Substitutions in a nanobody modelled against a Shewanella GRAM domain-containing protein

The target was a GRAM domain-containing protein from Shewanella, possibly a single domain of it, with the sequence: MATEYIRSTHAIVHKGMARADGRLTLTEEALCFEPLNKGFGLGPYRLPLGDIIKVETYSLPPFIPEGIKVSLSDGSYRRFVMMDAQGWARLLQETLGA

The site combined strand residues with neighboring loops. The binder, a nanobody numbered sequentially rather than by an antibody scheme, began as: EVQLQASGGGLVQAGGSLRLSCAASGSNSFILGWAWYRQSPGKERELVAKSYIGKTSYADSVKGRFTISNDAAKNTVDLQMNSLKPEDTAVYYCNALVTYYVDGEEYDESVWGQGTQVTVSS

Folding the sequences together gives this model.
């Protein structure tokens, strides 16, 4: 009855030029982002695992810290910046392969 | 494609000043950030100054002596370098975070300019 999750972290979502802090949570069914401040209009987002076709790390030093880029089957993508982006990318890649 | 052209390098006596400038040319893009790097022979390239989303930062070795500033209307960034020391001798490179849109999707790109030599004599 409590929501089960695999991993959760503080993250910053990037959409267009906009950025927002929130919480990124991986469950067995989806990757979910809950913004800390709903007033920015960024999120919440729910990315079903079945819609995710690729996860890769990315960064553009010195401006954009290391994060992940999550590509979706409709041709769109989401970018999240968090601690241990490489571990997150590996976890997501393993979860999608299962 | 965005191209960066750096200029303003040269030979200067210790204690002197130089102003480096970097201009961006190209179509349909937005520059969200600027950086200056430098590289001395046999050493790794190091970040000297950054301006990104209204915030500036500097390497400890140049704080108080160097100032980064940009002109959004001209798509330029400058590095004012005062109280120069022989240790500041390096090739200086500008770098920009360029953002553009294709079919409503954002693309970010890190673009580098050619280096400009700064030599500070004793």

All structures and outcomes were computed, not measured. Initially, binder A35, Y37, L47, K50, Y52 and L97 gathered around the target's hydrophobic L60–I64 loop. Binder L32 met target M17, and binder E106 and D108 reached target G16, Y77 and R79.

The Y101F, D108V variant showed greatly reduced predicted binding relative to the start and had no reliable pose. D108 in CDR3 had formed a salt bridge with target R79, which valine cannot make, while Y101 had only grazed target G16 and M17. Neither substitution was tested alone.

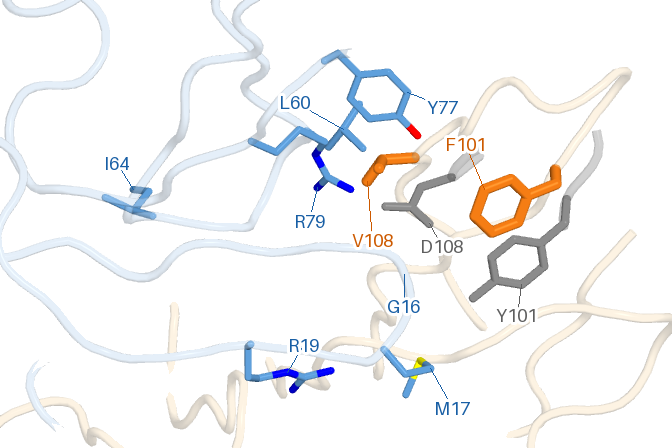
D108V and Y101F near target G16, M17, L60 and R79, with old side chains gray, new ones orange and target residues blue. The close-ups each come from a single predicted structure, whose polar contacts are dashed; a bond that most other predictions lack is treated as absent in the text.

With L32R, Y52L, A96V and S110E, the binder was predicted to bind far worse and could not be placed with confidence. L32 in CDR1 had rested on target M17 and Y52 in CDR2 on target F63, while A96 and S110 had skimmed the hydrophobic loop. New charges beside nonpolar surfaces, or the lost ring, may have contributed.

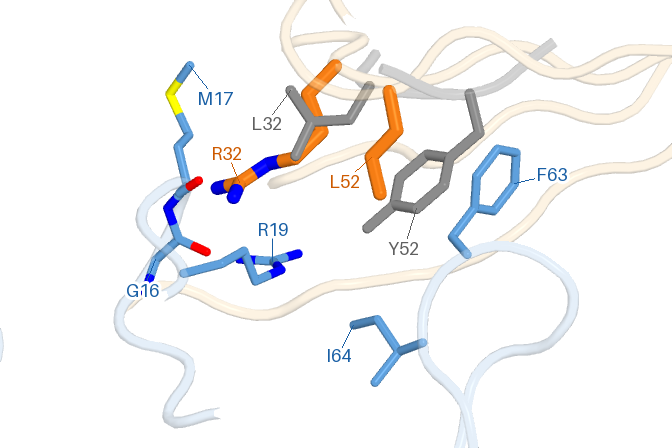
Y52L and L32R near target M17, R19 and F63.

The substitution E109W impaired predicted binding and left the pose uncertain. This CDR3 glutamate had scarcely reached target L60, so its contacts did not explain the decline.

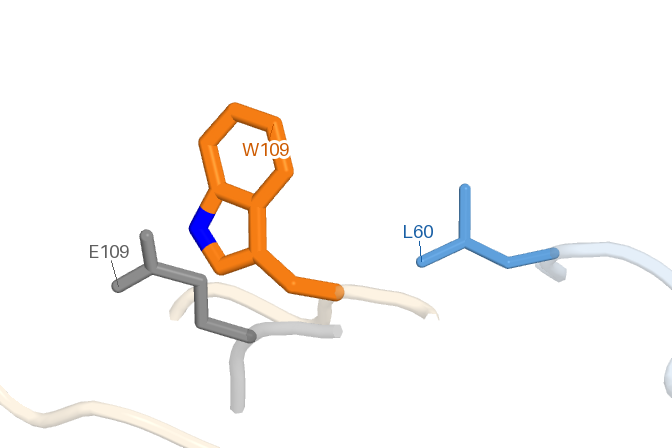
E109W near target L60.

With I53Y, predicted binding closely tracked that of the start, which remained the best design so far. I53 in CDR2 had lacked a stable contact, whereas tyrosine lay against target M17 and R19 and hydrogen-bonded to the M17 backbone. Binder D108 lost its packing against target L60, possibly offsetting the gain.

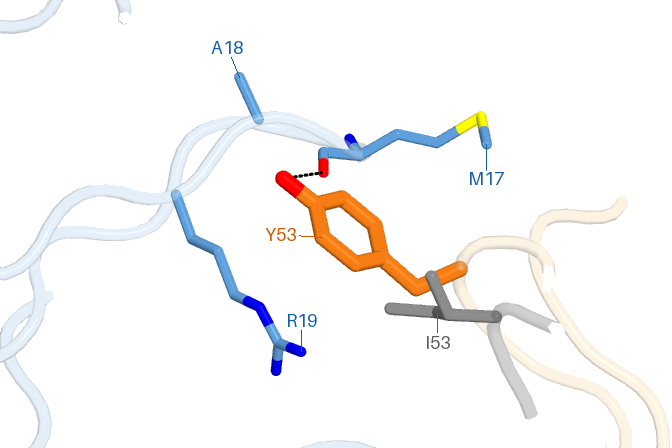
I53Y near target M17, A18 and R19.

Together, G33N, K50R, L97Q and D108N were predicted to be highly unfavorable, and no dependable pose emerged. G33 had brushed target F63, K50 had hydrogen-bonded to the target P62 backbone, and L97 had nestled against target L60, F63 and I64. Glutamine probably suited that nonpolar patch poorly, and asparagine removed the charge facing target R79, but these effects were not separated.

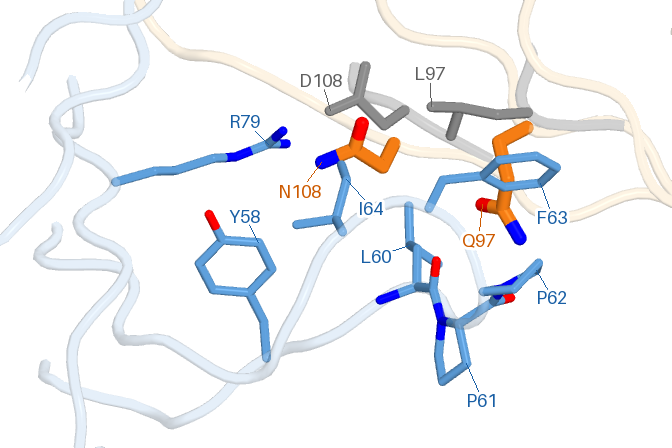
D108N and L97Q, laid onto the earlier pose, near target L60, F63, I64 and R79.

Predicted binding by the T99I, S110T variant surpassed that of the start, and both CDR3 substitutions were carried forward. S110 had only skirted target L60 and P61, whereas threonine packed against target L60 and F63, plausibly through its extra methyl group. Position 99 went from no persistent contact to a marginal one with target G16. Their individual contributions were unresolved.

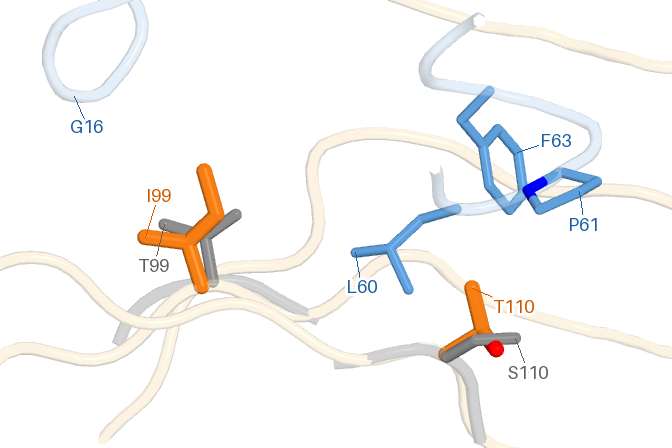
S110T and T99I near target G16, L60, P61 and F63.

The F30D, E105D, E106D, D108L variant showed improved predicted binding and became the best design so far. In CDR1, D30 met target M17, where F30 had made no lasting contact. In CDR3, D105 replaced glancing contacts with a salt bridge to target K69. D106 left target G16, packed against and hydrogen-bonded to target Y77, and added a backbone hydrogen bond to an existing salt bridge with target R79.

L108 exchanged the aspartate's polar bonds with target Y58 and R79 for packing against both, while staying on target L60. Elsewhere, binder I53 gained contact with target R19. Short acids appeared to suit the basic strand residues, and leucine the adjoining nonpolar surface, although no single substitution could be credited.

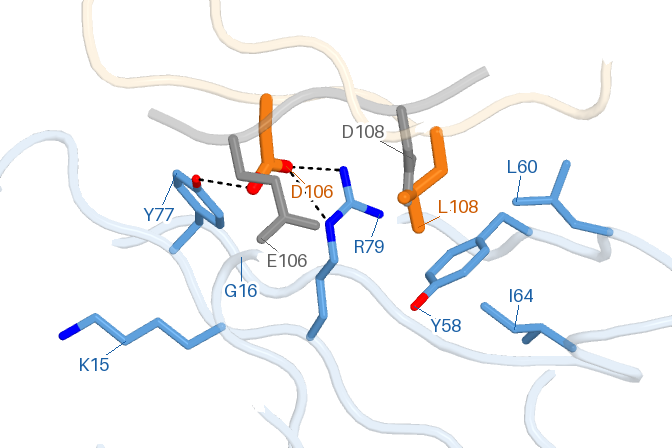
D108L and E106D near target Y58, L60, Y77 and R79.

With L97A and Y101S, the binder was predicted to bind worse than the best design so far. Alanine kept target F63 but no longer reached target L60 or I64, and serine lost the tyrosine's faint contacts. Binder Y52 gained target I64, but K50 left target F63 and D106 lost its salt bridge. Thinner coverage of the hydrophobic loop was a plausible cause.

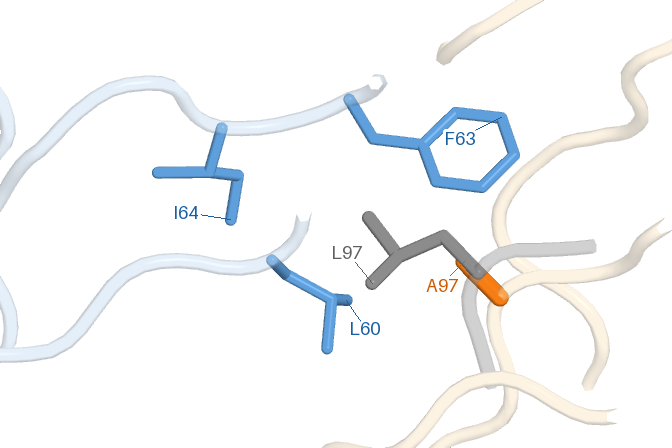
L97A near target L60, F63 and I64.

Introducing D30T and Y52Q severely impaired modelled binding. Position 30 traded packing against target M17 for a hydrogen bond to target R19. Y52 had by then been hydrogen-bonded to that arginine, lying against it and target F63; glutamine kept F63 but bonded to the target I64 backbone instead. Binder L32 lost target M17, and I53 moved from target R19 to E66, suggesting a shifted pose for which the new bonds did not compensate.

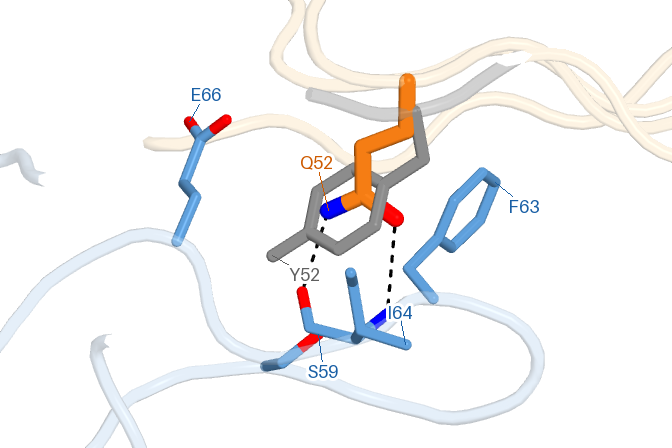
Y52Q, with the old binder laid onto the new pose, near target F63, I64 and E66.

Carrying W34F and L97R, the binder was expected to fall far short of the best design so far, and its placement was unresolved. W34 in CDR1 had hardly touched target F63. Arginine brought charge to a position facing the hydrophobic loop, though replacing the tryptophan might also have disturbed the nanobody's fold.

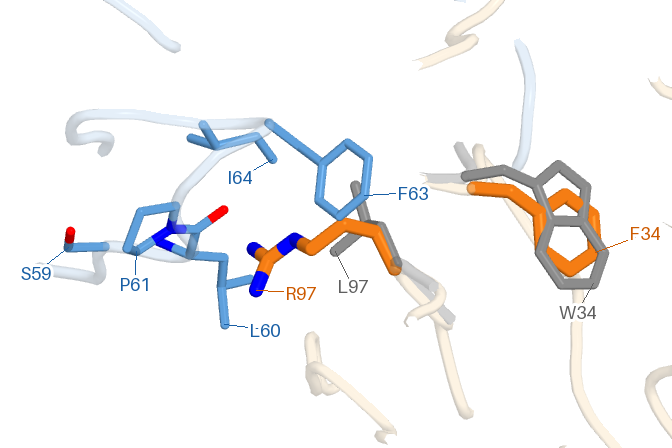
L97R and W34F, laid onto the earlier pose, near target L60, F63 and I64.

The pair Y52K and Y107F was computed to be strongly unfavorable. Lysine lay against target E66 instead of R19 and F63, while binder K50 lost target F63 and L97 lost target I64. Either ring at position 107 only grazed target R79, pointing to position 52 as the likelier cause.

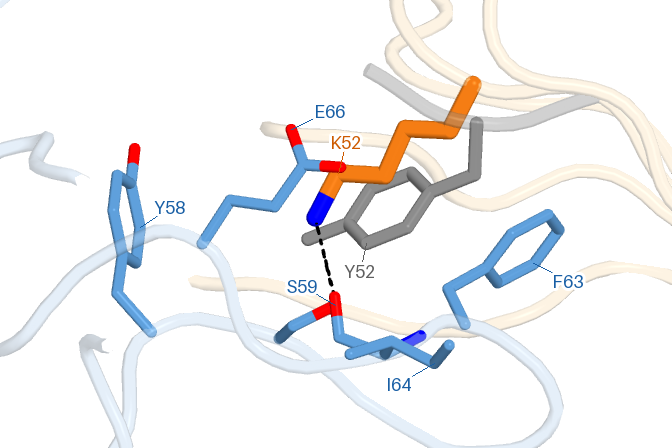
Y52K, with the old binder laid onto the new pose, near target F63, I64 and E66.

With Y52K alone, predicted binding trailed far behind the best design so far, without a reliable pose. This substitution was therefore sufficient for a large loss. A flexible, positive side chain probably made a poor replacement for a ring lying against target F63 and the positively charged R19.

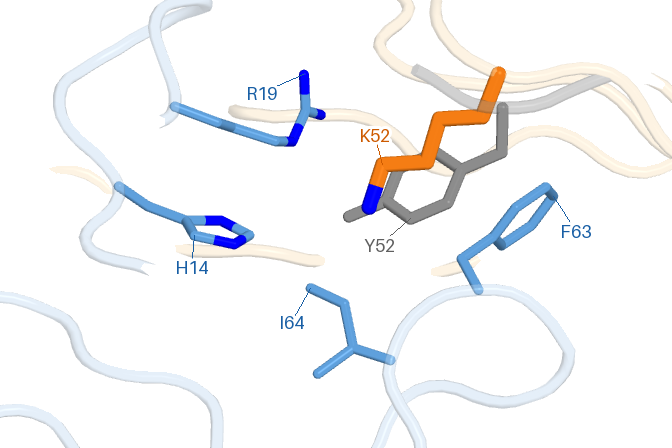
Y52K, laid onto the earlier pose, near target R19 and F63.

The Y52L, D105E variant showed sharply reduced predicted binding and no settled placement. Leucine was hydrophobic but could not reproduce the tyrosine's flat ring or hydrogen bond to target R19. Glutamate kept the charge that had paired with target K69, although its extra length may also have mattered.

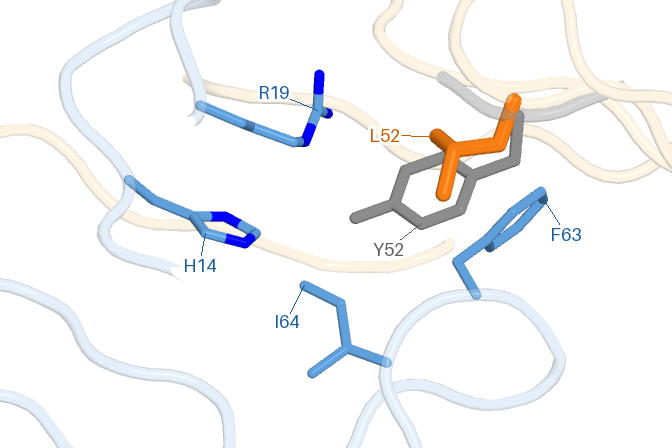
Y52L, laid onto the earlier pose, near target R19 and F63.

The Y107G variant was predicted to bind about as well as the best design so far and was not retained. Glycine lost a marginal contact with target R79, and binder D106 traded its salt bridge for a backbone hydrogen bond to target Y77. This CDR3 ring apparently contributed little.

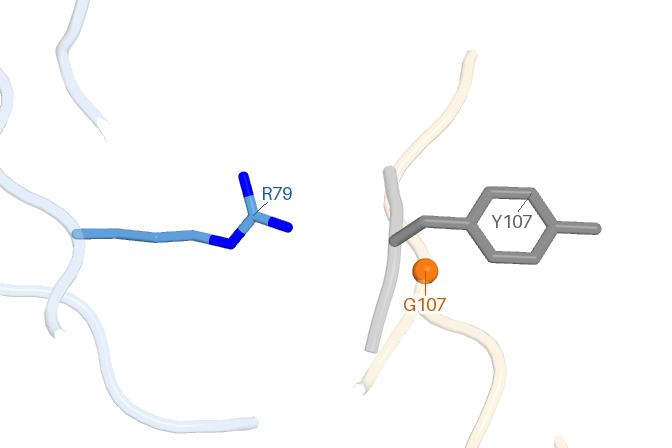
Y107G near target R79.

Combining L32I, S51D, Y52F and Y101T greatly impaired predicted binding and left no trustworthy pose. Phenylalanine lacked the hydroxyl available to bond with target R19, and isoleucine altered the shape facing target M17. S51 and Y101 had been peripheral, but S51D put a charge near target F63. The loss could not be assigned to the hydroxyl alone.

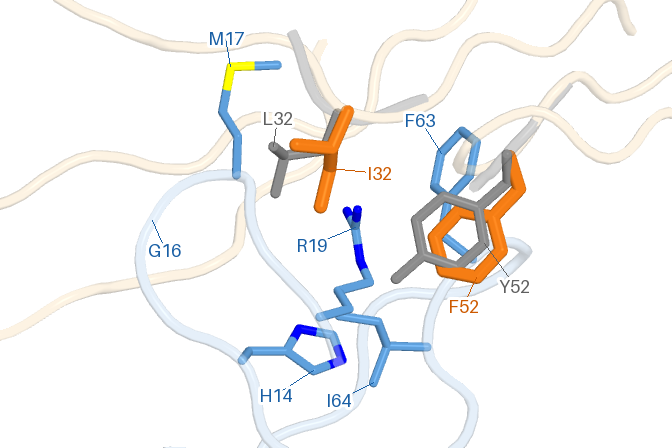
Y52F and L32I, laid onto the earlier pose, near target M17, R19 and F63.

When I53Y was tried again, the binder was predicted to outbind the best design so far, and the substitution was kept. Isoleucine had contacted only target R19; the larger tyrosine spanned target H14, M17 and R19 and hydrogen-bonded to the M17 backbone. This time no contact was lost elsewhere, which, with the added reach to H14, may explain why a previously neutral substitution helped.

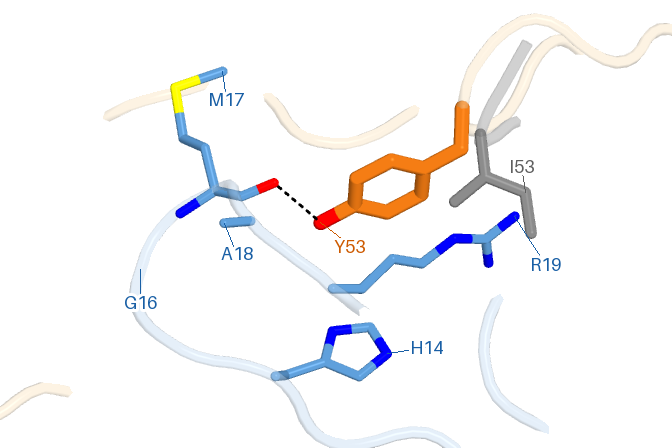
I53Y near target H14, M17 and R19.

The set L32W, Y53I, L97R and Y101W was very unfavorable for predicted binding, yielding no credible pose. It removed the tyrosine just gained, placed bulkier rings near target M17, and again charged the position facing target L60, F63 and I64. Any of these could have contributed.

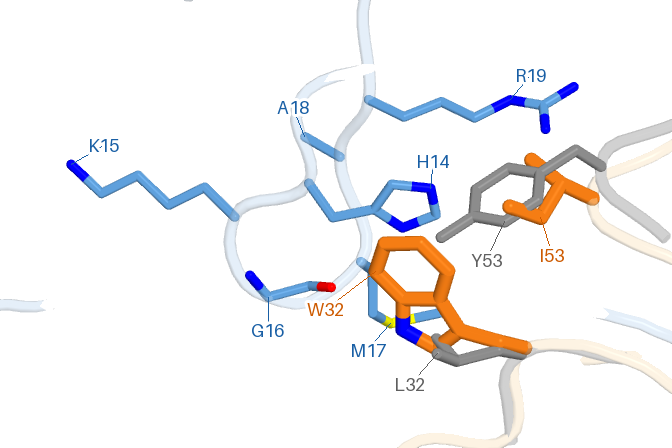
Y53I and L32W, laid onto the earlier pose, near target H14, M17 and R19.

Predicted binding by the G33T, G104Y variant fell far below that of the best design so far, and its pose was uncertain. G33 in CDR1 and G104 in CDR3 had merely brushed target F63 and Y77, respectively. Those contacts explained little, but the glycines may have allowed close approach or particular backbone turns.

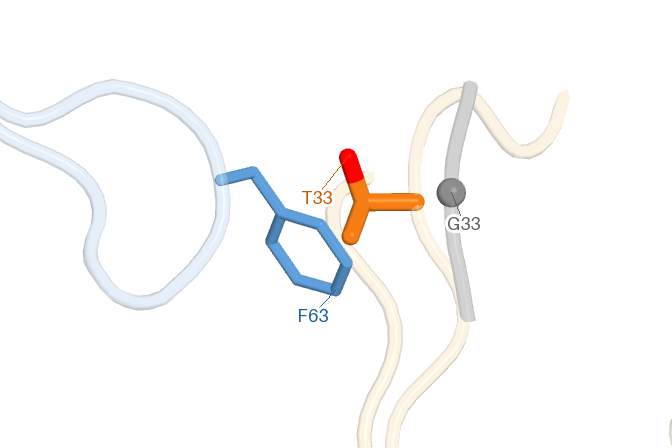
G33T, laid onto the earlier pose, near target F63.

The best design overall carried F30D, I53Y, T99I, E105D, E106D, D108L and S110T. It was predicted to bind far better than the start, with moderate confidence in its interface, and had the sequence: EVQLQASGGGLVQAGGSLRLSCAASGSNSDILGWAWYRQSPGKERELVAKSYYGKTSYADSVKGRFTISNDAAKNTVDLQMNSLKPEDTAVYYCNALVIYYVDGDDYLETVWGQGTQVTVSS

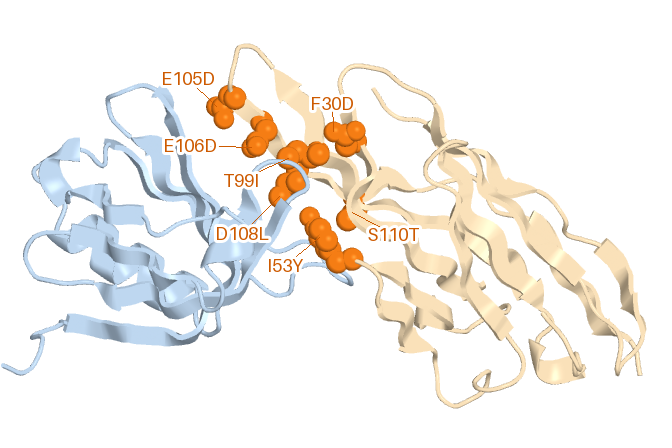
The final complex, with the target pale blue, the binder pale orange and side chains that differ from the start as orange spheres.

The predictions favored close, largely nonpolar coverage of the target's L60–I64 loop by binder L97, L108 and T110, alongside A35, Y37, L47 and the backbone-bonding K50. They favored tyrosine at binder position 52, against target F63, and at position 53, across target H14, M17 and R19 once the other retained substitutions were present. Binder D30 and L32 also covered target M17, while aspartates at 105 and 106 paired with target K69 and R79.

The predictions disfavored every design that replaced binder Y52 or made L97 small, polar or charged, as well as those that enlarged G33, although among these only Y52K was isolated. Marginal contact did not guarantee tolerance: the binder's Y107 side chain appeared dispensable, whereas tryptophan at position 109 was disfavored.